Designing a nanobody against the ARID domain of Arabidopsis high mobility group B protein 15

The surface to be covered lies on the ARID domain of high mobility group B protein 15 from Arabidopsis thaliana. It is formed by helical stretches near the two ends of the domain's sequence, together with neighbouring loop residues. The binder is a nanobody of 124 residues, whose framework supports the loops CDR1, CDR2 and CDR3. All structures and effects on binding described here are computed predictions, not laboratory measurements.

Target sequence: VADPRLFMTSLERLHSLLGTKFMVPIIGGRDLDLHKLFVEVTSRGGINKILNERRWKEVTATFVFPPTATNASYVLRKYYFSLLNNYEQIYF

Starting nanobody: DVQLVESGGGLVQPGGSLRLSCAASGFTYRIAMLGWFRQAPGKEREFIGAIFWSGGSTYYAVSEKGRFTISRDNSKNTLYLQMNSLRPEDTAVYYCAAIVRGRRIGAGELFGYWGQGTLVTVSS

Co-folded model of the target and the binder:
Amino acid sequence: VADPRLFMTSLERLHSLLGTKFMVPIIGGRDLDLHKLFVEVTSRGGINKILNERRWKEVTATFVFPPTATNASYVLRKYYFSLLNNYEQIYF
Amino acid sequence: DVQLVESGGGLVQPGGSLRLSCAASGFTYRIAMLGWFRQAPGKEREFIGAIFWSGGSTYYAVSEKGRFTISRDNSKNTLYLQMNSLRPEDTAVYYCAAIVRGRRIGAGELFGYWGQGTLVTVSS
């Protein structure tokens, strides 16, 4: 989904339907851009392909994190699975 | 387009069991998720649960207590709802619904295709 507002609306509706929790994470004092994260993962073929080919660092490299965010790569991947994985299965 | 046809509804006694079927036809390769809903007289339509068509992962409404089981038969493009320990409050029209890849988002419900419904009556 290219429109960030439509993306966020549809993402919230999916979480509400399935009874899963939704919130916009904060990393390094800033809201995580979930639409960007979804686009960067899906443009590379989806989360399973990225992990099988060990390309997760390519996705994290597109984000600018403060030096204090020492586990940013792990945290970003964790949020992808909790917030975006089901959405990917339906809409990608 | 995708077409969905429910079957298997009827009259059943409290404590009984019933299995509903939903046959999908048309462009079924586009289905991402199939689900069951119900609507009792005078109430809003209620989500029961859904299954991802590709991976088979199932999700049930938070209020669901394990009496209902969703399954599928991909060779027949058919979704099932097994209902056990039925109670009079389970009386409703049961609907099958689909989310289809591509989109219809933002303007309506996530599920864009619906069957006609099958009536289940639980009465002594």
């Amino acid at each position: 989904v290219a429109d960030p507002r439509l993306f966020m609306t549809s993402l919230e509706r999916l979480h509400s339907l399935l009874g899963t929790k939704f919130m916009v994470p904060i990393i390094g004092g800033r809201d995580l851009d979930l639409h960007k994260l979804f686009v960067e993962v899906t443009s590379r073929g989806g989360i399973n392909k990225i992990l099988n080919e060990r390309r997760w660092k390519e996705v994290t490299a597109t984000f600018v994190f403060p030096p204090t965010a020492t586990n940013a790569s792990y945290v970003l991947r964790k949020y992808y699975f909790s917030l975006l994985n089901n959405y990917e299965q339906i809409y990608f | 387009d995708v077409q969905l046809v429910e079957s298997g509804g009827g009259l059943v006694q409290p404590g009984g069991s019933l299995r509903l079927s939903c046959a999908a036809s048309g462009f079924t390769y586009r289905i991402a998720m199939l689900g069951w809903f119900r609507q009792a007289p005078g109430k809003e339509r209620e989500f029961i649960g859904a299954i991802f068509w590709s991976g088979g992962s199932t999700y049930y409404a938070v209020s669901e207590k394990g009496r209902f089981t969703i399954s599928r038969d991909n060779s027949k493009n058919t979704l099932y709802l097994q209902m056990n320990s039925l109670r009079p409050e389970d009386t409703a029209v049961y609907y099958c619904a689909a989310i289809v890849r591509g989109r219809r988002i933002g303007a309506g419900e996530l599920f864009g295709y619906w069957g006609q419904g099958t009536l289940v009556t639980v009465s002594s």

Residues are numbered sequentially along each chain, not by an antibody scheme. Every swap is in the binder, and target residues are identified as such.

Q: Is binding to the target predicted to get worse or better with I105K and A107E?

A: Most likely neither. These swaps put opposite charges into CDR3 in place of nonpolar side chains. The nanobody cannot be placed reliably on the target with or without them, so there are no contacts to interpret. The starting sequence remains the best design so far.

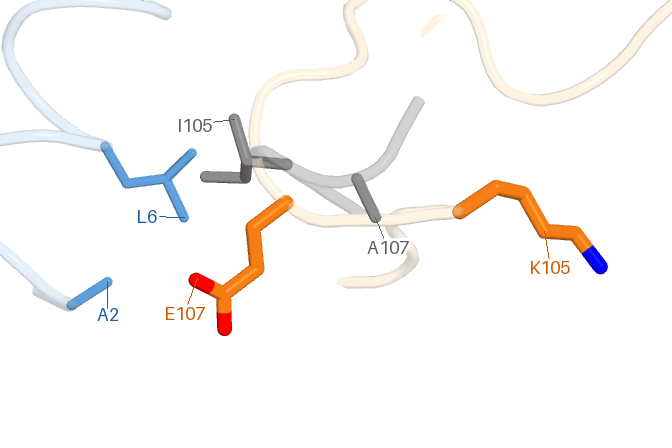
I105K and A107E are shown near target A2 and L6, with the old binder laid onto the new pose, old side chains in gray, new ones in orange and target residues in blue. The close-ups each come from a single predicted structure, whose polar contacts are dashed; the text follows the consensus of the predictions, so the two can differ.

Q: What's the likely effect of I105P?

A: Likely a gain in predicted binding. The nanobody now takes up a defined position on the target, although P105 itself makes no consistent contact. Proline restricts the backbone, so it may help by holding CDR3 in a shape that suits this surface. I105P is carried forward.

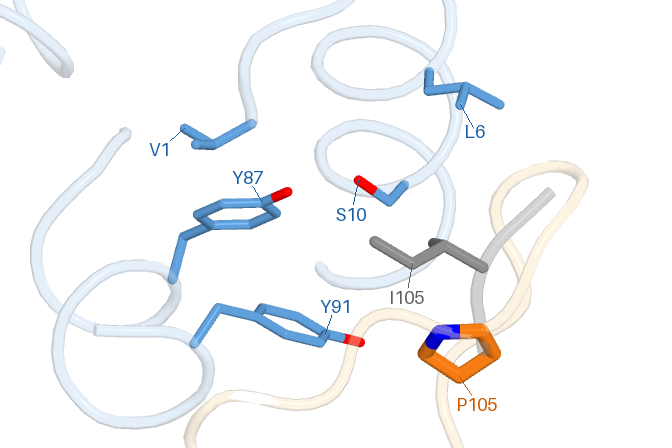
I105P is shown with target V1, L6, S10, Y87 and Y91.

Q: Do A107V and G108V together weaken or strengthen binding to the target?

A: They weaken it, according to the prediction. In the best design so far, A107 and G108 of CDR3 hydrogen bond through their backbones to target R13. With the valines, no dependable binding arrangement emerges. Branched side chains may hinder the backbone shape that reaches this arginine, though the paired change cannot show which swap is responsible. Neither is kept.

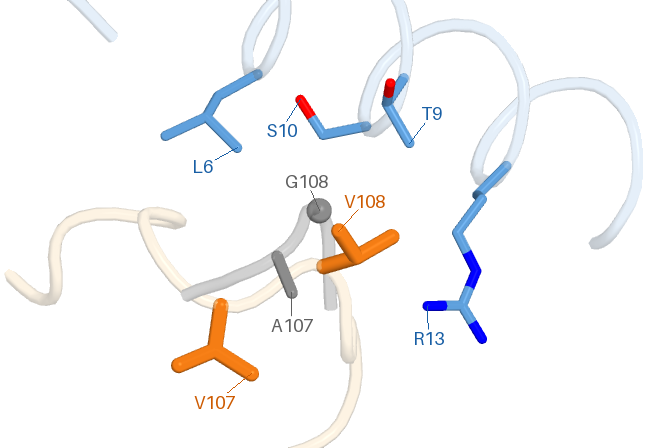
A107V and G108V are shown with target L6, T9, S10 and R13.

Q: Do R101L and A107Q compromise recognition of the target?

A: Yes, predicted recognition is compromised. Beforehand, R101 in CDR3 only grazes target Q89, I90 and F92, while the A107 backbone bonds to target R13. Afterwards, the nanobody's placement is uncertain. Either the lost charge or the added bulk at 107 could unsettle the loop, and both swaps are dropped.

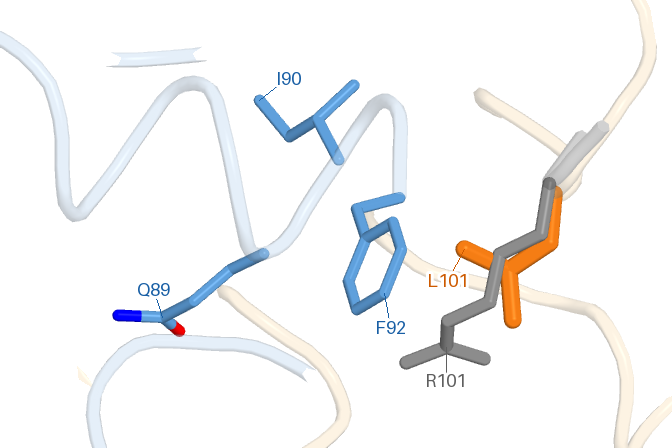
R101L is shown with target Q89, I90 and F92.

Q: Does modelled binding get worse or better with I99L and R104F?

A: Worse, most likely. In CDR3, I99 rests against target I90 and Y91, while R104 lies against target V1 and Y91 and hydrogen bonds to target Y87. The variant has no clear position on the target. Leucine branches differently from isoleucine, and phenylalanine lacks arginine's hydrogen bond donors, so either swap might be at fault. The best design so far is unchanged.

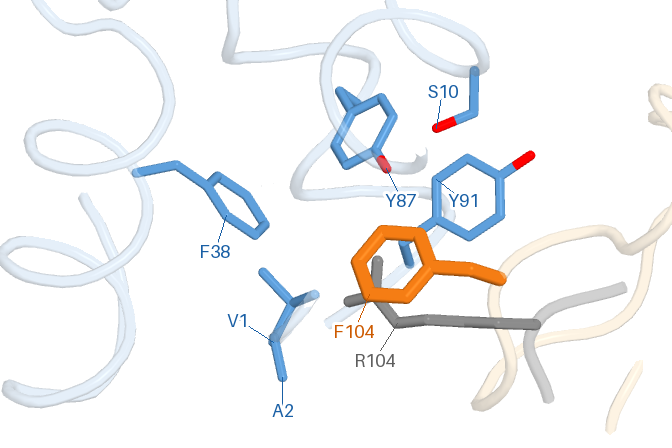
R104F is shown with target V1, A2, S10, F38, Y87 and Y91.

Q: What's the likely effect of R103G with R104K?

A: Likely a slight loss in predicted binding. R103 in CDR3 has no lasting target contact at this stage, whereas R104 engages target V1, Y87 and Y91. After the swaps, the complex is too uncertain to read. Glycine may loosen the loop, and lysine keeps the charge while offering different hydrogen bonding geometry, but their effects cannot be separated here. The pair is set aside.

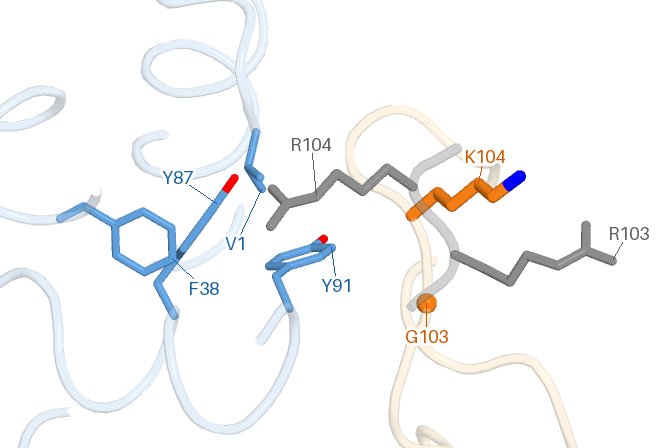
R103G and R104K are shown with target V1, F38, Y87 and Y91.

Q: Do G55T and R104K together weaken or strengthen binding?

A: They strengthen predicted binding by a large margin. G55 in CDR2 has no regular contact, and T55 only brushes target Q89. K104 gives up the arginine's contacts with target V1 and Y87, keeping just a light touch on target Y91. These local changes hardly explain the gain.

The whole nanobody shifts, however. Its M33 moves from target I90 to target L18, S54 gains a hydrogen bond to target Q89, and Y59 settles against target T20. Meanwhile I99 leaves target Y91, and A107 loses its backbone bond to target R13. The new seating probably accounts for the improvement. Since R104K also appears in the previous, slightly unfavorable pair, its value may depend on its partner, and neither swap can be credited alone. Both join I105P in the best design so far.

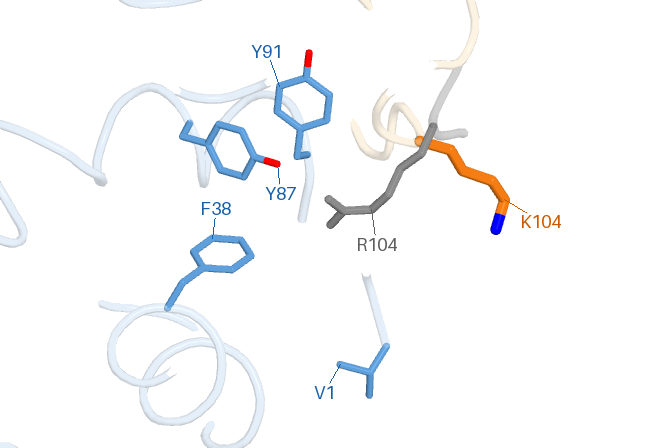
R104K is shown with target V1, F38, Y87 and Y91.

Q: Does F111V compromise recognition of the target?

A: Yes, recognition is expected to suffer. The F111 ring in CDR3 sits against target L17, while valine makes no stable contact. Elsewhere, A32 loses target I90 and M33 loses target L18, and new packing of F47 against target L18 and V62 against target G19 does not compensate. Valine is hydrophobic too, but it seems too short to reach the leucine. F111 stays.

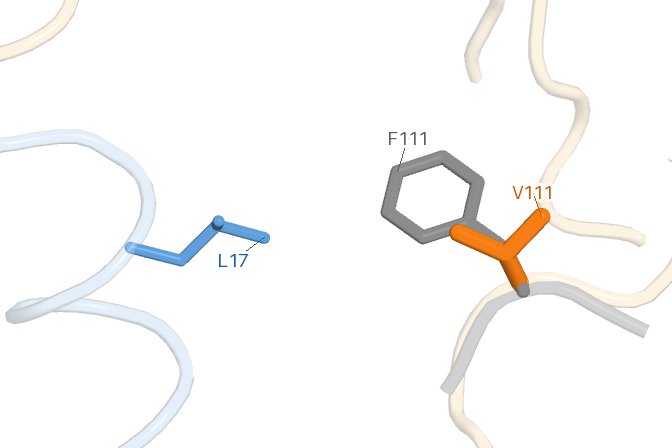
F111V is shown with target L17.

Q: Is binding expected to get worse or better with G108W?

A: Worse, most likely. G108 lightly touches target R13, and the much larger tryptophan finds no steady partner. The A107 backbone regains its bond to target R13, but A32 comes away from target I90 and M33 from target L18. Together with the earlier pair containing G108V, this suggests that this part of CDR3 benefits from glycine's small size or backbone freedom. G108 is retained.

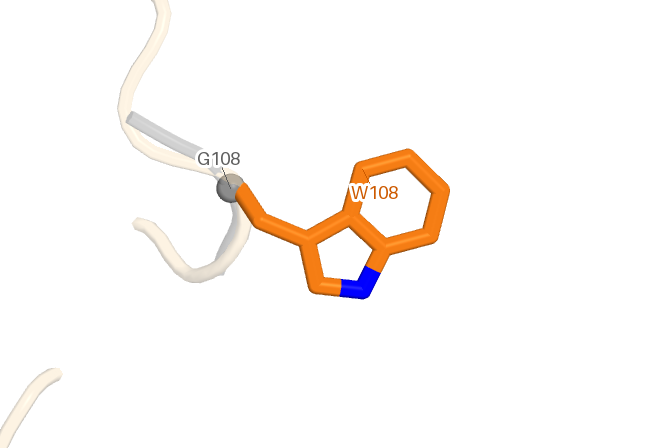
G108W is shown with no target residue close enough to be drawn.

Q: What's the likely effect of R103G alone?

A: Likely a loss in computed binding. In the shifted arrangement, R103 leans on target Y91, and its backbone hydrogen bonds to the backbone of target I90. Glycine only skims those residues. R101 gains a bond to the backbone of target Q89 and L110 meets target R13, without making up the difference. Glycine can form backbone bonds in principle, so the arginine side chain probably helps hold the main chain in place. The swap is discarded.

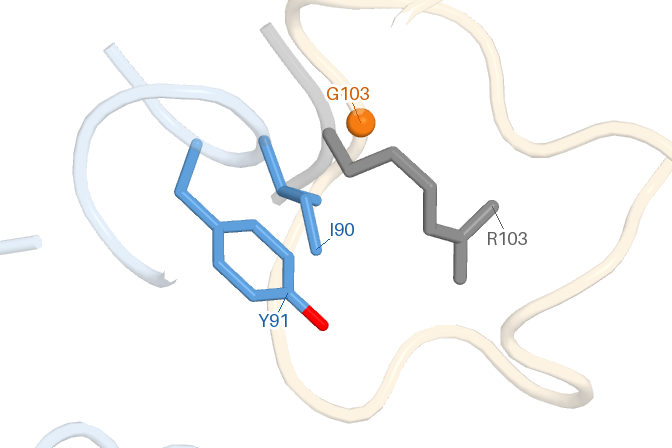
R103G is shown with target I90 and Y91.

Q: Does F52Q weaken or strengthen binding to the target?

A: It weakens predicted binding greatly. F52 in CDR2 nestles among target L18, N86, Q89 and I90, bridging the helical stretches of the site. With glutamine, the nanobody has no trustworthy placement. A flexible polar side chain is presumably a poor substitute for a broad ring against leucine and isoleucine. F52 stays.

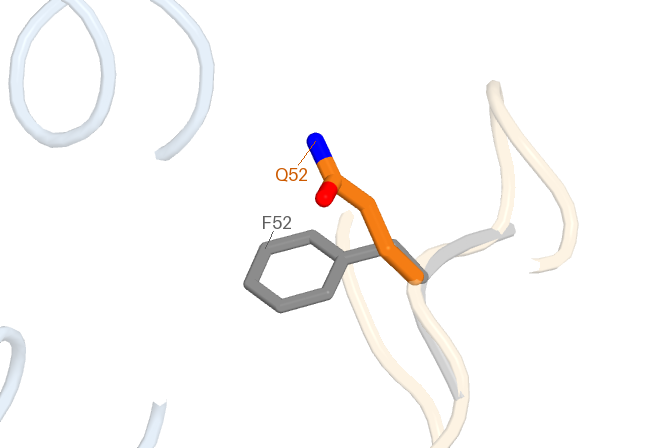
F52Q is shown with the old binder laid onto the new pose and no target residue near enough to be drawn.

Q: Does F52I compromise recognition of the target?

A: Yes, modelled recognition is severely compromised. Isoleucine still meets target N86 and I90 but loses the ring's contacts with target L18 and Q89. M33 slips from target L18 to I90, and G102 and R103 lose their backbone bonds to target I90, although I99 picks up target Y91 and P105 reaches target S10. With both a polar and an aliphatic replacement faring badly, the ring's size and flat shape appear to matter beyond hydrophobicity alone. F52 is again retained.

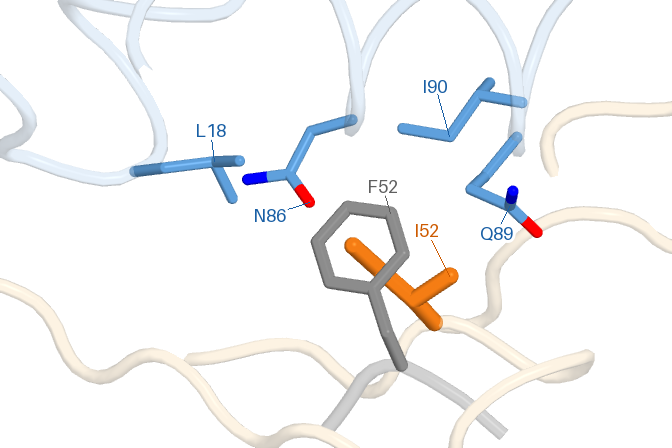
F52I is shown with target L18, N86, Q89 and I90.

Q: Does predicted binding get worse or better with R101F?

A: Far worse, most likely. R101 makes only glancing contact with target Q89 and I90, yet the phenylalanine variant cannot be positioned with confidence. The contacts do not explain so large a loss. As the pair containing R101L also fares poorly, the loop may prefer a charged or polar residue here. The swap is not kept.

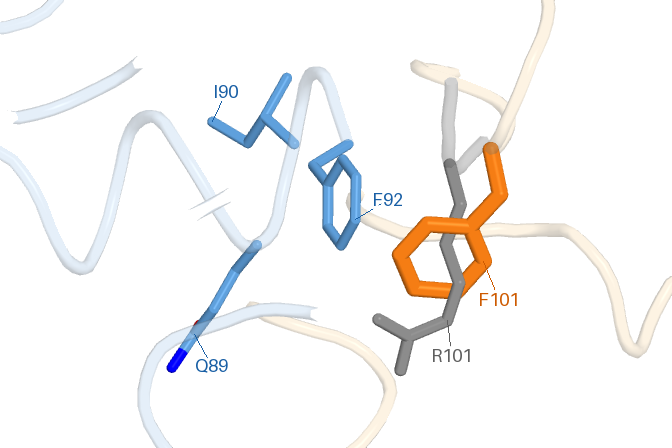
R101F is shown with target Q89, I90 and F92.

Q: What's the likely effect of M33L with A107P?

A: Likely a gain in modelled binding. M33 in CDR1 presses against target L18, whereas L33 just reaches target I90. A107 has no persistent contact, and P107 lightly touches target R13. Nearby, G106 gains a backbone hydrogen bond to target R13, and L110 packs against the same arginine. Proline may steady CDR3 around it, but neither swap is tested alone. Both are carried forward.

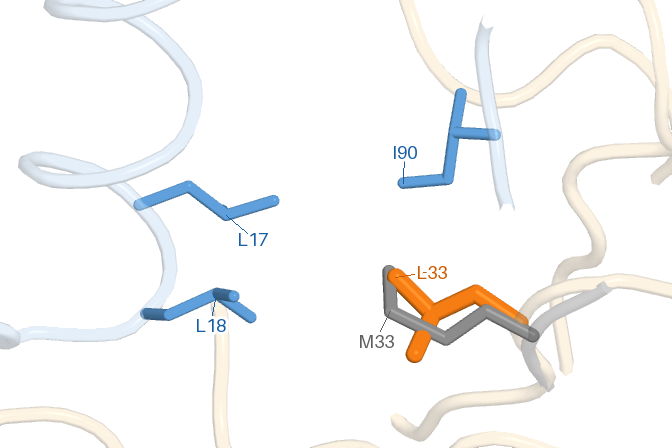
M33L is shown with target L17, L18 and I90.

The best design overall combines M33L, G55T, R104K, I105P and A107P. It is predicted to bind far better than the starting nanobody, with moderate confidence in the modelled interface.

Final nanobody: DVQLVESGGGLVQPGGSLRLSCAASGFTYRIALLGWFRQAPGKEREFIGAIFWSTGSTYYAVSEKGRFTISRDNSKNTLYLQMNSLRPEDTAVYYCAAIVRGRKPGPGELFGYWGQGTLVTVSS

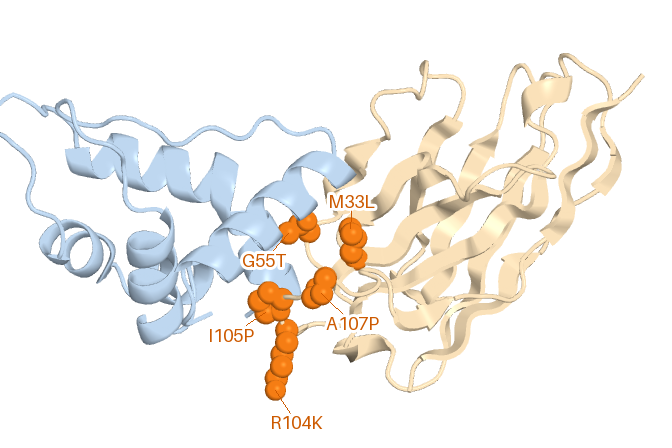
The whole final complex is shown with the target in pale blue, the binder in pale orange and the side chains that differ from the start as orange spheres.

The predictions favor a binder that surrounds target I90 and covers target L17 and L18 with nonpolar surface. The clearest preferences are for aromatic rings at binder positions 52 and 111. Small A32 and aliphatic I99 also meet target I90, and framework F47 joins F111 at target L17. In CDR2, S54 hydrogen bonds to target Q89, while Y59 covers target L18 and T20 and bonds to target N86. The roles of A32, F47, S54, Y59 and I99 rest on modelled contacts, since none is swapped alone.

In CDR3, the predictions favor side chains that appear to position the backbone. G102 and R103 bond to the main chain of target I90, and arginine is preferred to glycine at 103 despite lying near the like charge of target R13. Proline suits position 105, where it ends up against target V1, L6 and Y91. The G106 and G108 backbones and the L110 side chain engage target R13. T55 with K104, and L33 with P107, are supported only as pairs.

The changes to avoid, by these predictions, are replacing the ring at 52 or 111 with a smaller side chain, adding bulk at 108, removing the side chain at 103, and putting a hydrophobic residue at 101.